# Redesigning an antibody against E. coli single-stranded DNA-binding protein

The target was single-stranded DNA-binding protein from Escherichia coli.

Target sequence: MAKITLDTRDLLIVVVEEGDDVIEVNTFSYQEKDKNGEPVFNDDGSKKMVERESRIQKMLLERGRERIEIVVPVNEGQPPYSVGRYLIHPSYFKVNERGAINTARPWDLVFIPLDSKDGKDKL

Starting antibody Fv, with heavy and light chains each numbered sequentially: VH: EVQLVESGGGLVQPGGSLRLSCAASGFTISDYIMHWVRQAPGKGLEWVASIDPKGDRFSYADSVKGRFTISADTSKNTAYLQMNSLRAEDTAVYYCARDLSESDDFLFVLGAFAYWGQGTLVTVSS VL: DIQMTQSPSSLSASVGDRVTITCRASQSISYSLAWYQQKPGKAPKLLIYSAITLQSGVPSRFSGSRSGTDFTLTISSLQPEDFATYYCQQYATSNNPITFGQGTKVEIK

The two are predicted to dock like this:
Amino acid sequence: MAKITLDTRDLLIVVVEEGDDVIEVNTFSYQEKDKNGEPVFNDDGSKKMVERESRIQKMLLERGRERIEIVVPVNEGQPPYSVGRYLIHPSYFKVNERGAINTARPWDLVFIPLDSKDGKDKL
Amino acid sequence: EVQLVESGGGLVQPGGSLRLSCAASGFTISDYIMHWVRQAPGKGLEWVASIDPKGDRFSYADSVKGRFTISADTSKNTAYLQMNSLRAEDTAVYYCARDLSESDDFLFVLGAFAYWGQGTLVTVSS
Amino acid sequence: DIQMTQSPSSLSASVGDRVTITCRASQSISYSLAWYQQKPGKAPKLLIYSAITLQSGVPSRFSGSRSGTDFTLTISSLQPEDFATYYCQQYATSNNPITFGQGTKVEIK
């Protein structure tokens, strides 16, 4: 596939900076659910709580002058995204049965790496 | 207009209990992560606890684990901090705050604290 | 735990001065950093989130920057109403304590 130089100033660009090519593990607790999705209780009637972990990588979303941190789920066994610049893969955008464009689930998010040199991004 | 109003502070003896309330208006509490932050007199800010009411998910600072319980009553649009086994070092102004992040079903990820209440003073003294 | 080292602990400046306050994180927190302003007897007010993003309604003389684990709050032209204590705060992960810097008191000469 031939390389294409992009003007990315007005595109959504995702950036992984030096030091941010790591996976963060977040812990939370929630009430256990049984196989039917019903909440589980301890024998004393209190909520039965479990701890869970999530795996995320924090990245910078850029569009022109807009910059904001985003949180990207990273599947177990997958390495973190490397330092670099990325496009969001088009598969993240779905068309629903009413013809509207929506986003897929966050864990379906995939990135296309750009080959970046000062001032130019190549696909 | 987003408002948070804390109440329930007061003077209590060591080993005692208090329940703080954070009444929210201008938004639905279950849509946002809520926090308690305290500030001892003349000191800096210390995070205490967080709750995502939609997911019934929460976390605590080590200094309060096992003694404090954060909760929310979505029918009253109110968050709570139940404080048990109080110690002198728990003396502080207690703020509730709303996270910038909206609640979601798959992650418990925190953001900055966008809105704060006025605070309620808890004094733990003999 | 993630330690936030804030400096200076206090400073005095004149109206119109450029003021900088720094925070260093003990480990990578990406952009998960906020800056707050607190005036005596008042709750903190969010100024900047995501290290660099100005909160709505905050004057444009406030800005934030990041270099690795070093973060800076800048007031480009200090105003009399900017007398306050400023705190940085990391919110990188829920299983570590959320931590604040110790604060920087800004006094107007």

All structures and binding outcomes here were computed predictions, not measurements.

## 1. Light S30G and S94Y

In the starting design, the first reference, light S30 hydrogen-bonded to target D20 and E69 and rested against K58. Light S94 grazed target N26.

The bottom line on this pair was poorer predicted binding, and it was dropped. The mutant could not be placed reliably. Glycine may have loosened the loop, or tyrosine may have been too bulky.

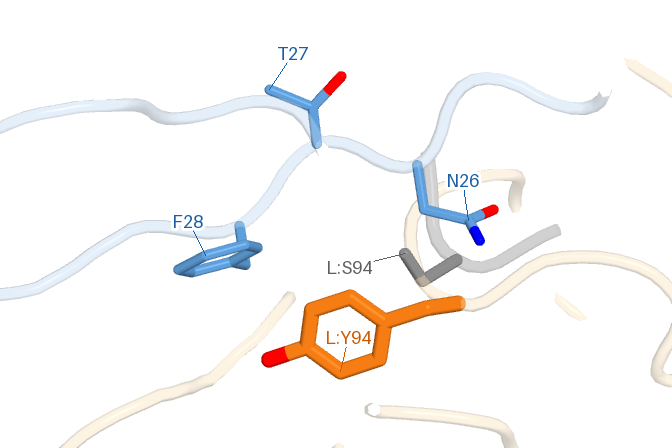
Light S94Y near target N26, T27 and F28, with the old side chain gray, the new one orange and target residues blue. Each close-up shows one of several predicted models, with close polar atoms joined by dashes; the text goes by what most predictions agree on, which may be fewer bonds.

## 2. Heavy K54Y and G55Y

In CDR-H2, heavy K54 had no consistent partner, and heavy G55 only brushed target Y30.

Predicted affinity improved, and this mutant became the reference. Heavy Y55 lay against target Y30, while heavy Y54 just reached target K33. Light S50 and I52 gained contacts with target I68 and L60 respectively, and light S28 lost its hydrogen bond to target G19. The new aromatic pairing was a plausible cause, though neither substitution was tested alone.

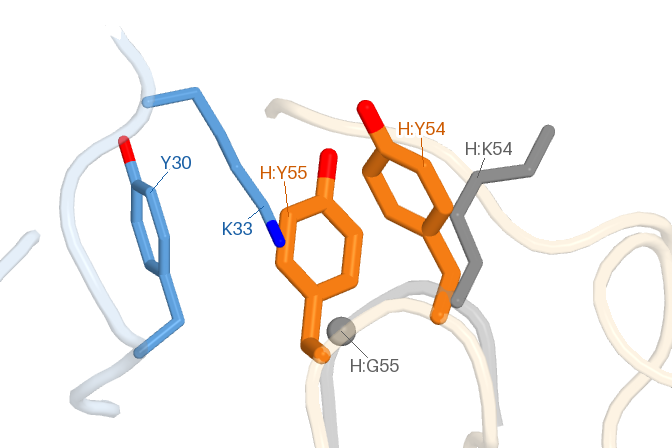
Heavy K54Y and G55Y near target Y30 and K33, with the old binder overlaid on the new pose.

## 3. Heavy L107V and light S94G

Heavy L107, in CDR-H3, sat against target I56 and P73. Light S94, in CDR-L3, skimmed target N26.

Benchmarked against the reference, the mutant ranked about equally for predicted binding and was not kept. Heavy V107 met target S54 instead, and light G94 held no lasting contact. Both positions apparently tolerated something smaller.

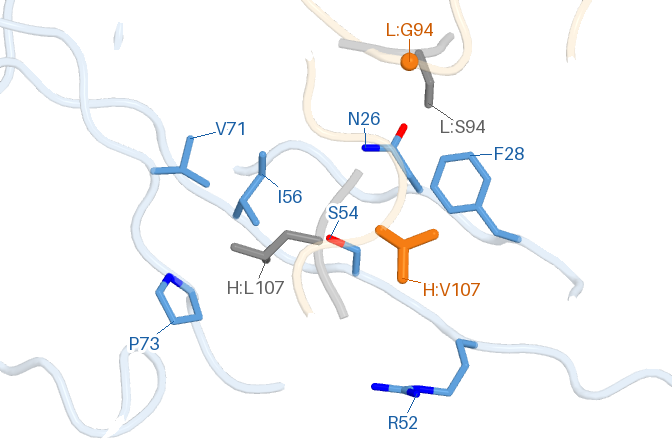
Heavy L107V and light S94G near target N26, S54, I56 and P73.

## 4. Heavy F106Y and light S32G

Heavy F106 nestled against target P73 and W107. Light S32, in CDR-L1, hydrogen-bonded to target K58 and E69, and also held E69 through its backbone.

The verdict was far poorer predicted binding, so the reference stood. No dependable pose emerged. Removing the serine hydroxyl could have been responsible, as could adding a hydroxyl to a hydrophobic contact.

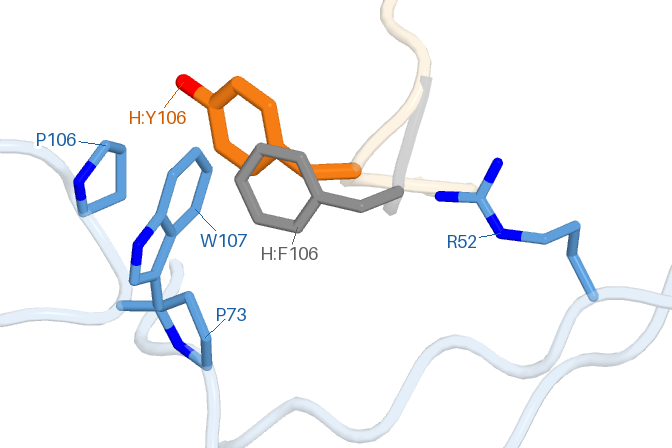
Heavy F106Y near target P73, P106 and W107.

## 5. Heavy R57E and light A92L

Heavy R57 leaned on target F28, and light A92 made marginal contact with target K58.

Modelled affinity fell sharply, and the pair was discarded. With the pose uncertain, contacts offered no explanation. Glutamate may have been a poor neighbour for the aromatic ring, or leucine may have crowded CDR-L3.

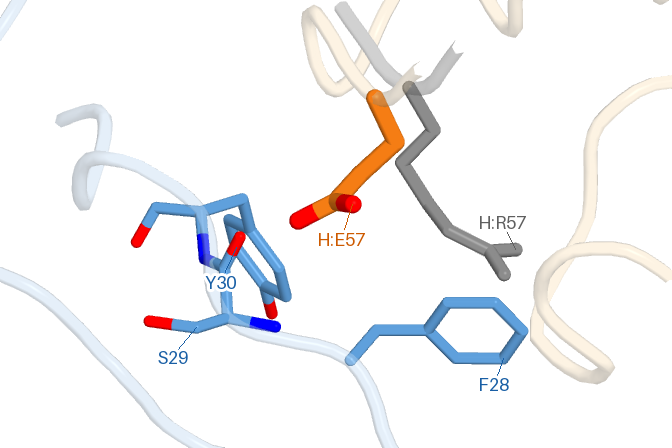
Heavy R57E near target F28, S29 and Y30.

## 6. Heavy F106Y and light Y31Q

Heavy F106 contacted target P73 and W107. Light Y31 lay across target E17, L60 and E69, hydrogen-bonding to E17 and, through its backbone, to E69.

Against the reference, this mutant ranked far lower for predicted binding and was set aside. Its placement was unresolved. Losing the light-chain ring was a plausible cost, but heavy F106Y, shared with mutant 4, was also a suspect.

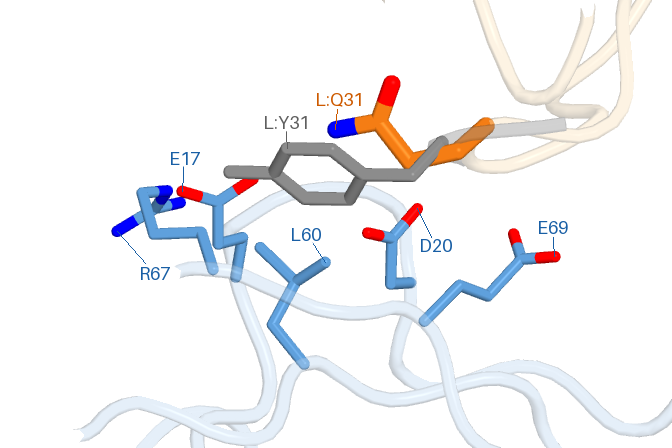
Light Y31Q near target E17, L60 and E69.

## 7. Light Y31D and Y91D

Light Y31 covered target E17, L60 and E69, while light Y91, in CDR-L3, lightly touched target K58 and E69.

The bottom line on the aspartates was much poorer predicted binding, and neither was kept. There was no trustworthy pose to inspect. Replacing rings with negative charges near target glutamates probably sacrificed packing and added repulsion.

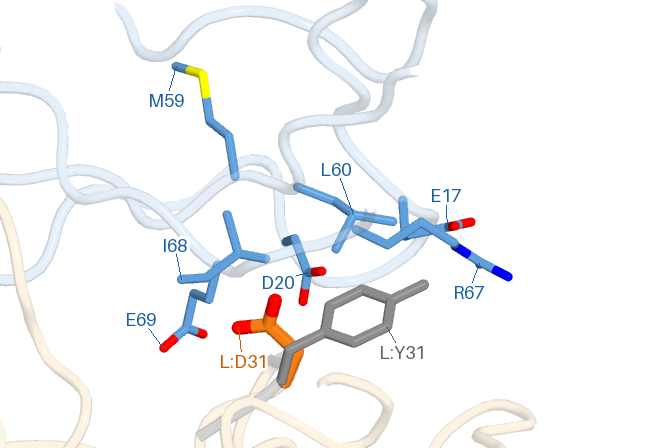
Light Y31D, overlaid on the earlier design's pose, near target E17, D20, L60 and E69.

## 8. Light Y31W and S32Q

These neighbours both held target E69 through their backbones. Light Y31 also touched target E17 and L60, and light S32 bonded to target K58.

Expected affinity was greatly reduced, leaving the reference in place. The antibody found no convincing position. Both side chains grew, perhaps beyond what a loop so close to the target could accommodate.

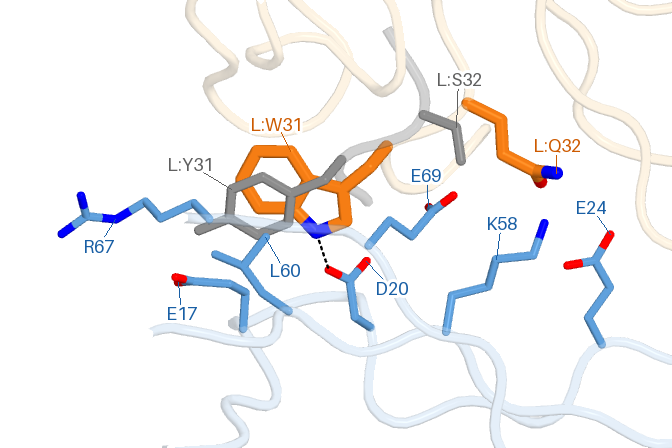
Light Y31W and S32Q near target E17, K58, L60 and E69.

## 9. Light S32T and Y49H

Light S32 bridged target K58 and E69, and light Y49, a framework residue, rested on target I68.

Compared with the reference, the mutant ranked far lower for computed binding and was dropped. Its geometry remained uncertain. Threonine retained a hydroxyl, but its extra methyl may not have fitted. Alternatively, the more polar histidine may have suited target I68 poorly.

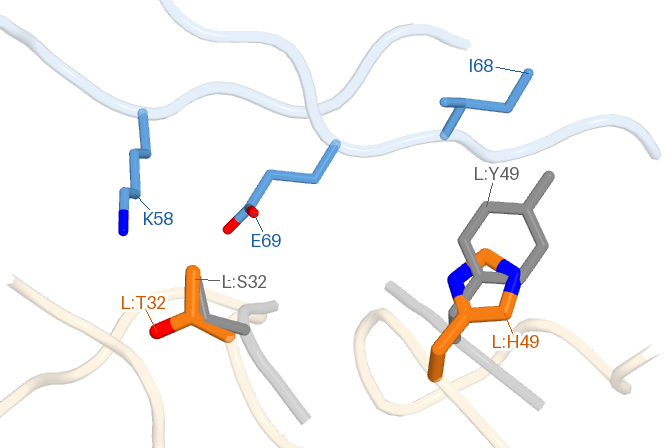
Light S32T and Y49H near target K58, I68 and E69.

## 10. Light I52V

Light I52, in CDR-L2, touched target L60 and R67.

The verdict on this substitution was improved predicted binding, making the mutant the new reference. Light V52 kept only the contact with target R67, while heavy L107 gained one with target V71. Trimming the side chain may have let the antibody settle better, though the contacts alone did not establish why.

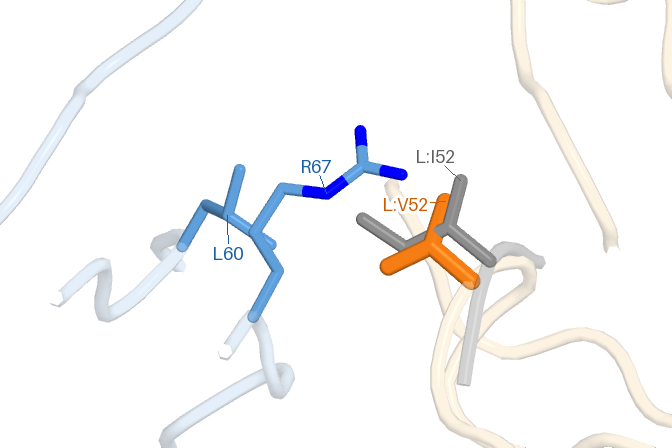
Light I52V near target L60 and R67.

## 11. Heavy Y55F and light Y31S

Heavy Y55 lay against target Y30. Light Y31 spanned target E17, L60 and E69.

Predicted affinity was reduced, and the pair was not adopted. Heavy F55 still met target Y30. Light S31 held on to target E69 but lost E17 and L60. Light R66 gained a salt bridge to target E17, while light S30 lost its bond to target D20. The missing light-chain ring seemed the likelier cause, although it was not isolated.

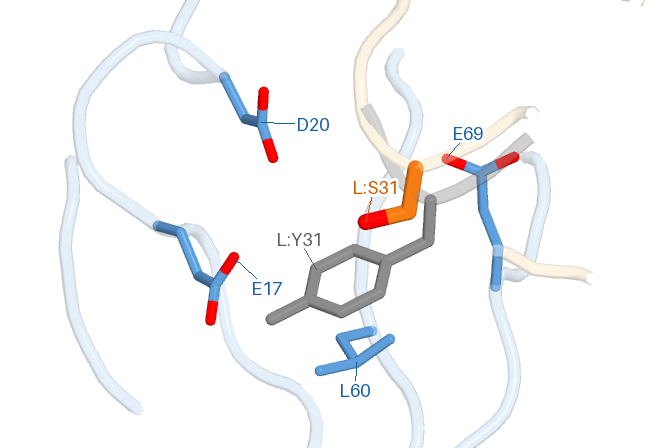
Light Y31S near target E17, D20, L60 and E69.

## 12. Light Y31H and S94P

Light Y31 offered target E17 a hydrogen bond alongside its ring contacts, while light S94 scarcely reached target N26.

Benchmarked against the reference, this mutant ranked higher for predicted binding and replaced it. Light H31 lost that hydrogen bond but still covered target E17, L60 and E69 and kept its backbone bond to E69. Light P94 had no stable partner.

Light R66 gained a salt bridge to target E17. Target N26 exchanged its contacts with light N95 for ones with heavy F108 and light T93, which left target E24. A compact ring may have preserved packing while proline stiffened CDR-L3, but their contributions could not be separated.

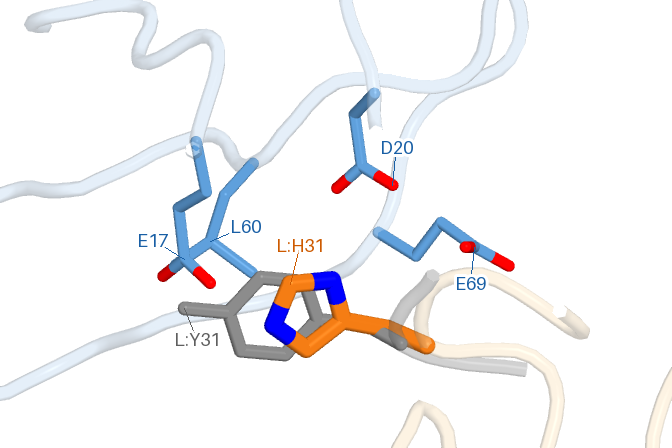
Light Y31H near target E17, D20, L60 and E69.

## 13. Light S30A

Light S30 hydrogen-bonded to target D20 and rested against K58.

The bottom line on alanine was essentially unaffected predicted binding, so serine stayed. Light A30 retained the contact with target K58 without the hydrogen bond, suggesting that the hydroxyl was dispensable here.

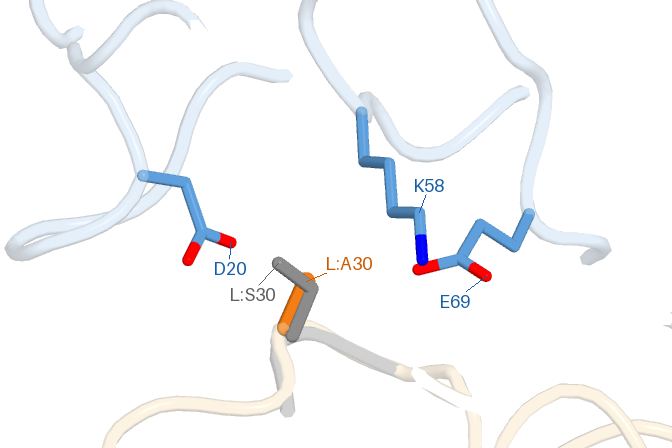
Light S30A near target D20, K58 and E69.

## 14. Heavy R57I

Heavy R57, in CDR-H2, lay alongside target F28.

Computed affinity was about unchanged, and arginine was retained. Heavy I57 touched target F28 and Y30. Heavy Y54, F106 and L107 gained contacts with target K33, S54 and F28 respectively, but heavy F106 left target W107, heavy F108 left target N26, and light N95 lost its bond to target T27. Gains and losses may have cancelled, and positive charge seemed unnecessary at this position.

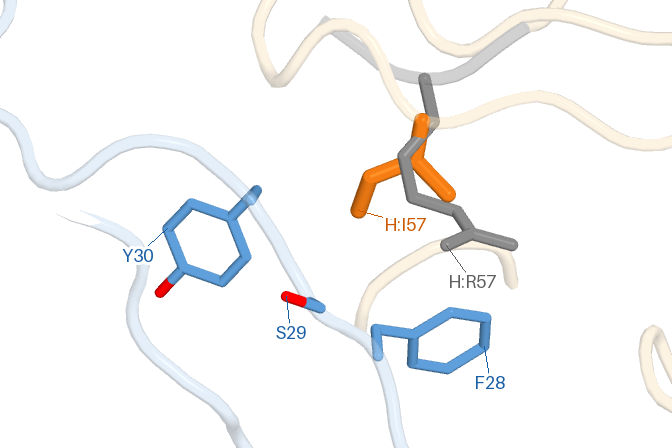
Heavy R57I near target F28, S29 and Y30.

## What the predictions favored

The best design was mutant 12, carrying heavy K54Y and G55Y with light I52V, Y31H and S94P. Its predicted binding was far better than the starting design's, with moderate confidence in the modelled interface.

Final sequence: VH: EVQLVESGGGLVQPGGSLRLSCAASGFTISDYIMHWVRQAPGKGLEWVASIDPYYDRFSYADSVKGRFTISADTSKNTAYLQMNSLRAEDTAVYYCARDLSESDDFLFVLGAFAYWGQGTLVTVSS VL: DIQMTQSPSSLSASVGDRVTITCRASQSISHSLAWYQQKPGKAPKLLIYSAVTLQSGVPSRFSGSRSGTDFTLTISSLQPEDFATYYCQQYATPNNPITFGQGTKVEIK

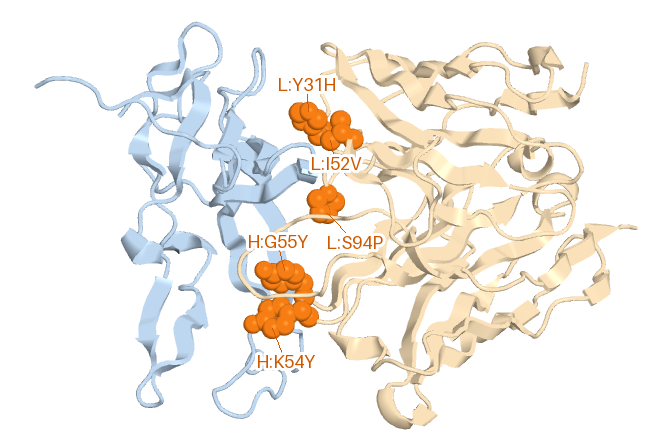
The final complex, with the target pale blue, the binder pale orange and side chains that differ from the start as orange spheres.

On the light chain, the predictions favored a modest ring, histidine or tyrosine, at position 31 over target E17, L60 and E69, and serine at 32 to bond with target K58 and E69. Light 30 accepted serine or alanine, and light 52 did better with valine than isoleucine beside target R67. Light Y49 covered target I68, while light R66 supplied positive charge to target E17 and D20.

On the heavy chain, they favored aromatic and hydrophobic surfaces: tyrosine at 55 against target F28 and Y30, arginine or isoleucine at 57, and nonpolar residues at 106 to 109 against target W107, P73, F28 and V71.

They argued against replacing light S32, removing or enlarging the ring at light 31, putting acids at light 31, light 91 or heavy 57, and adding a hydroxyl to heavy F106. Each of these warnings came from paired substitutions, so the blame on any single position remained uncertain.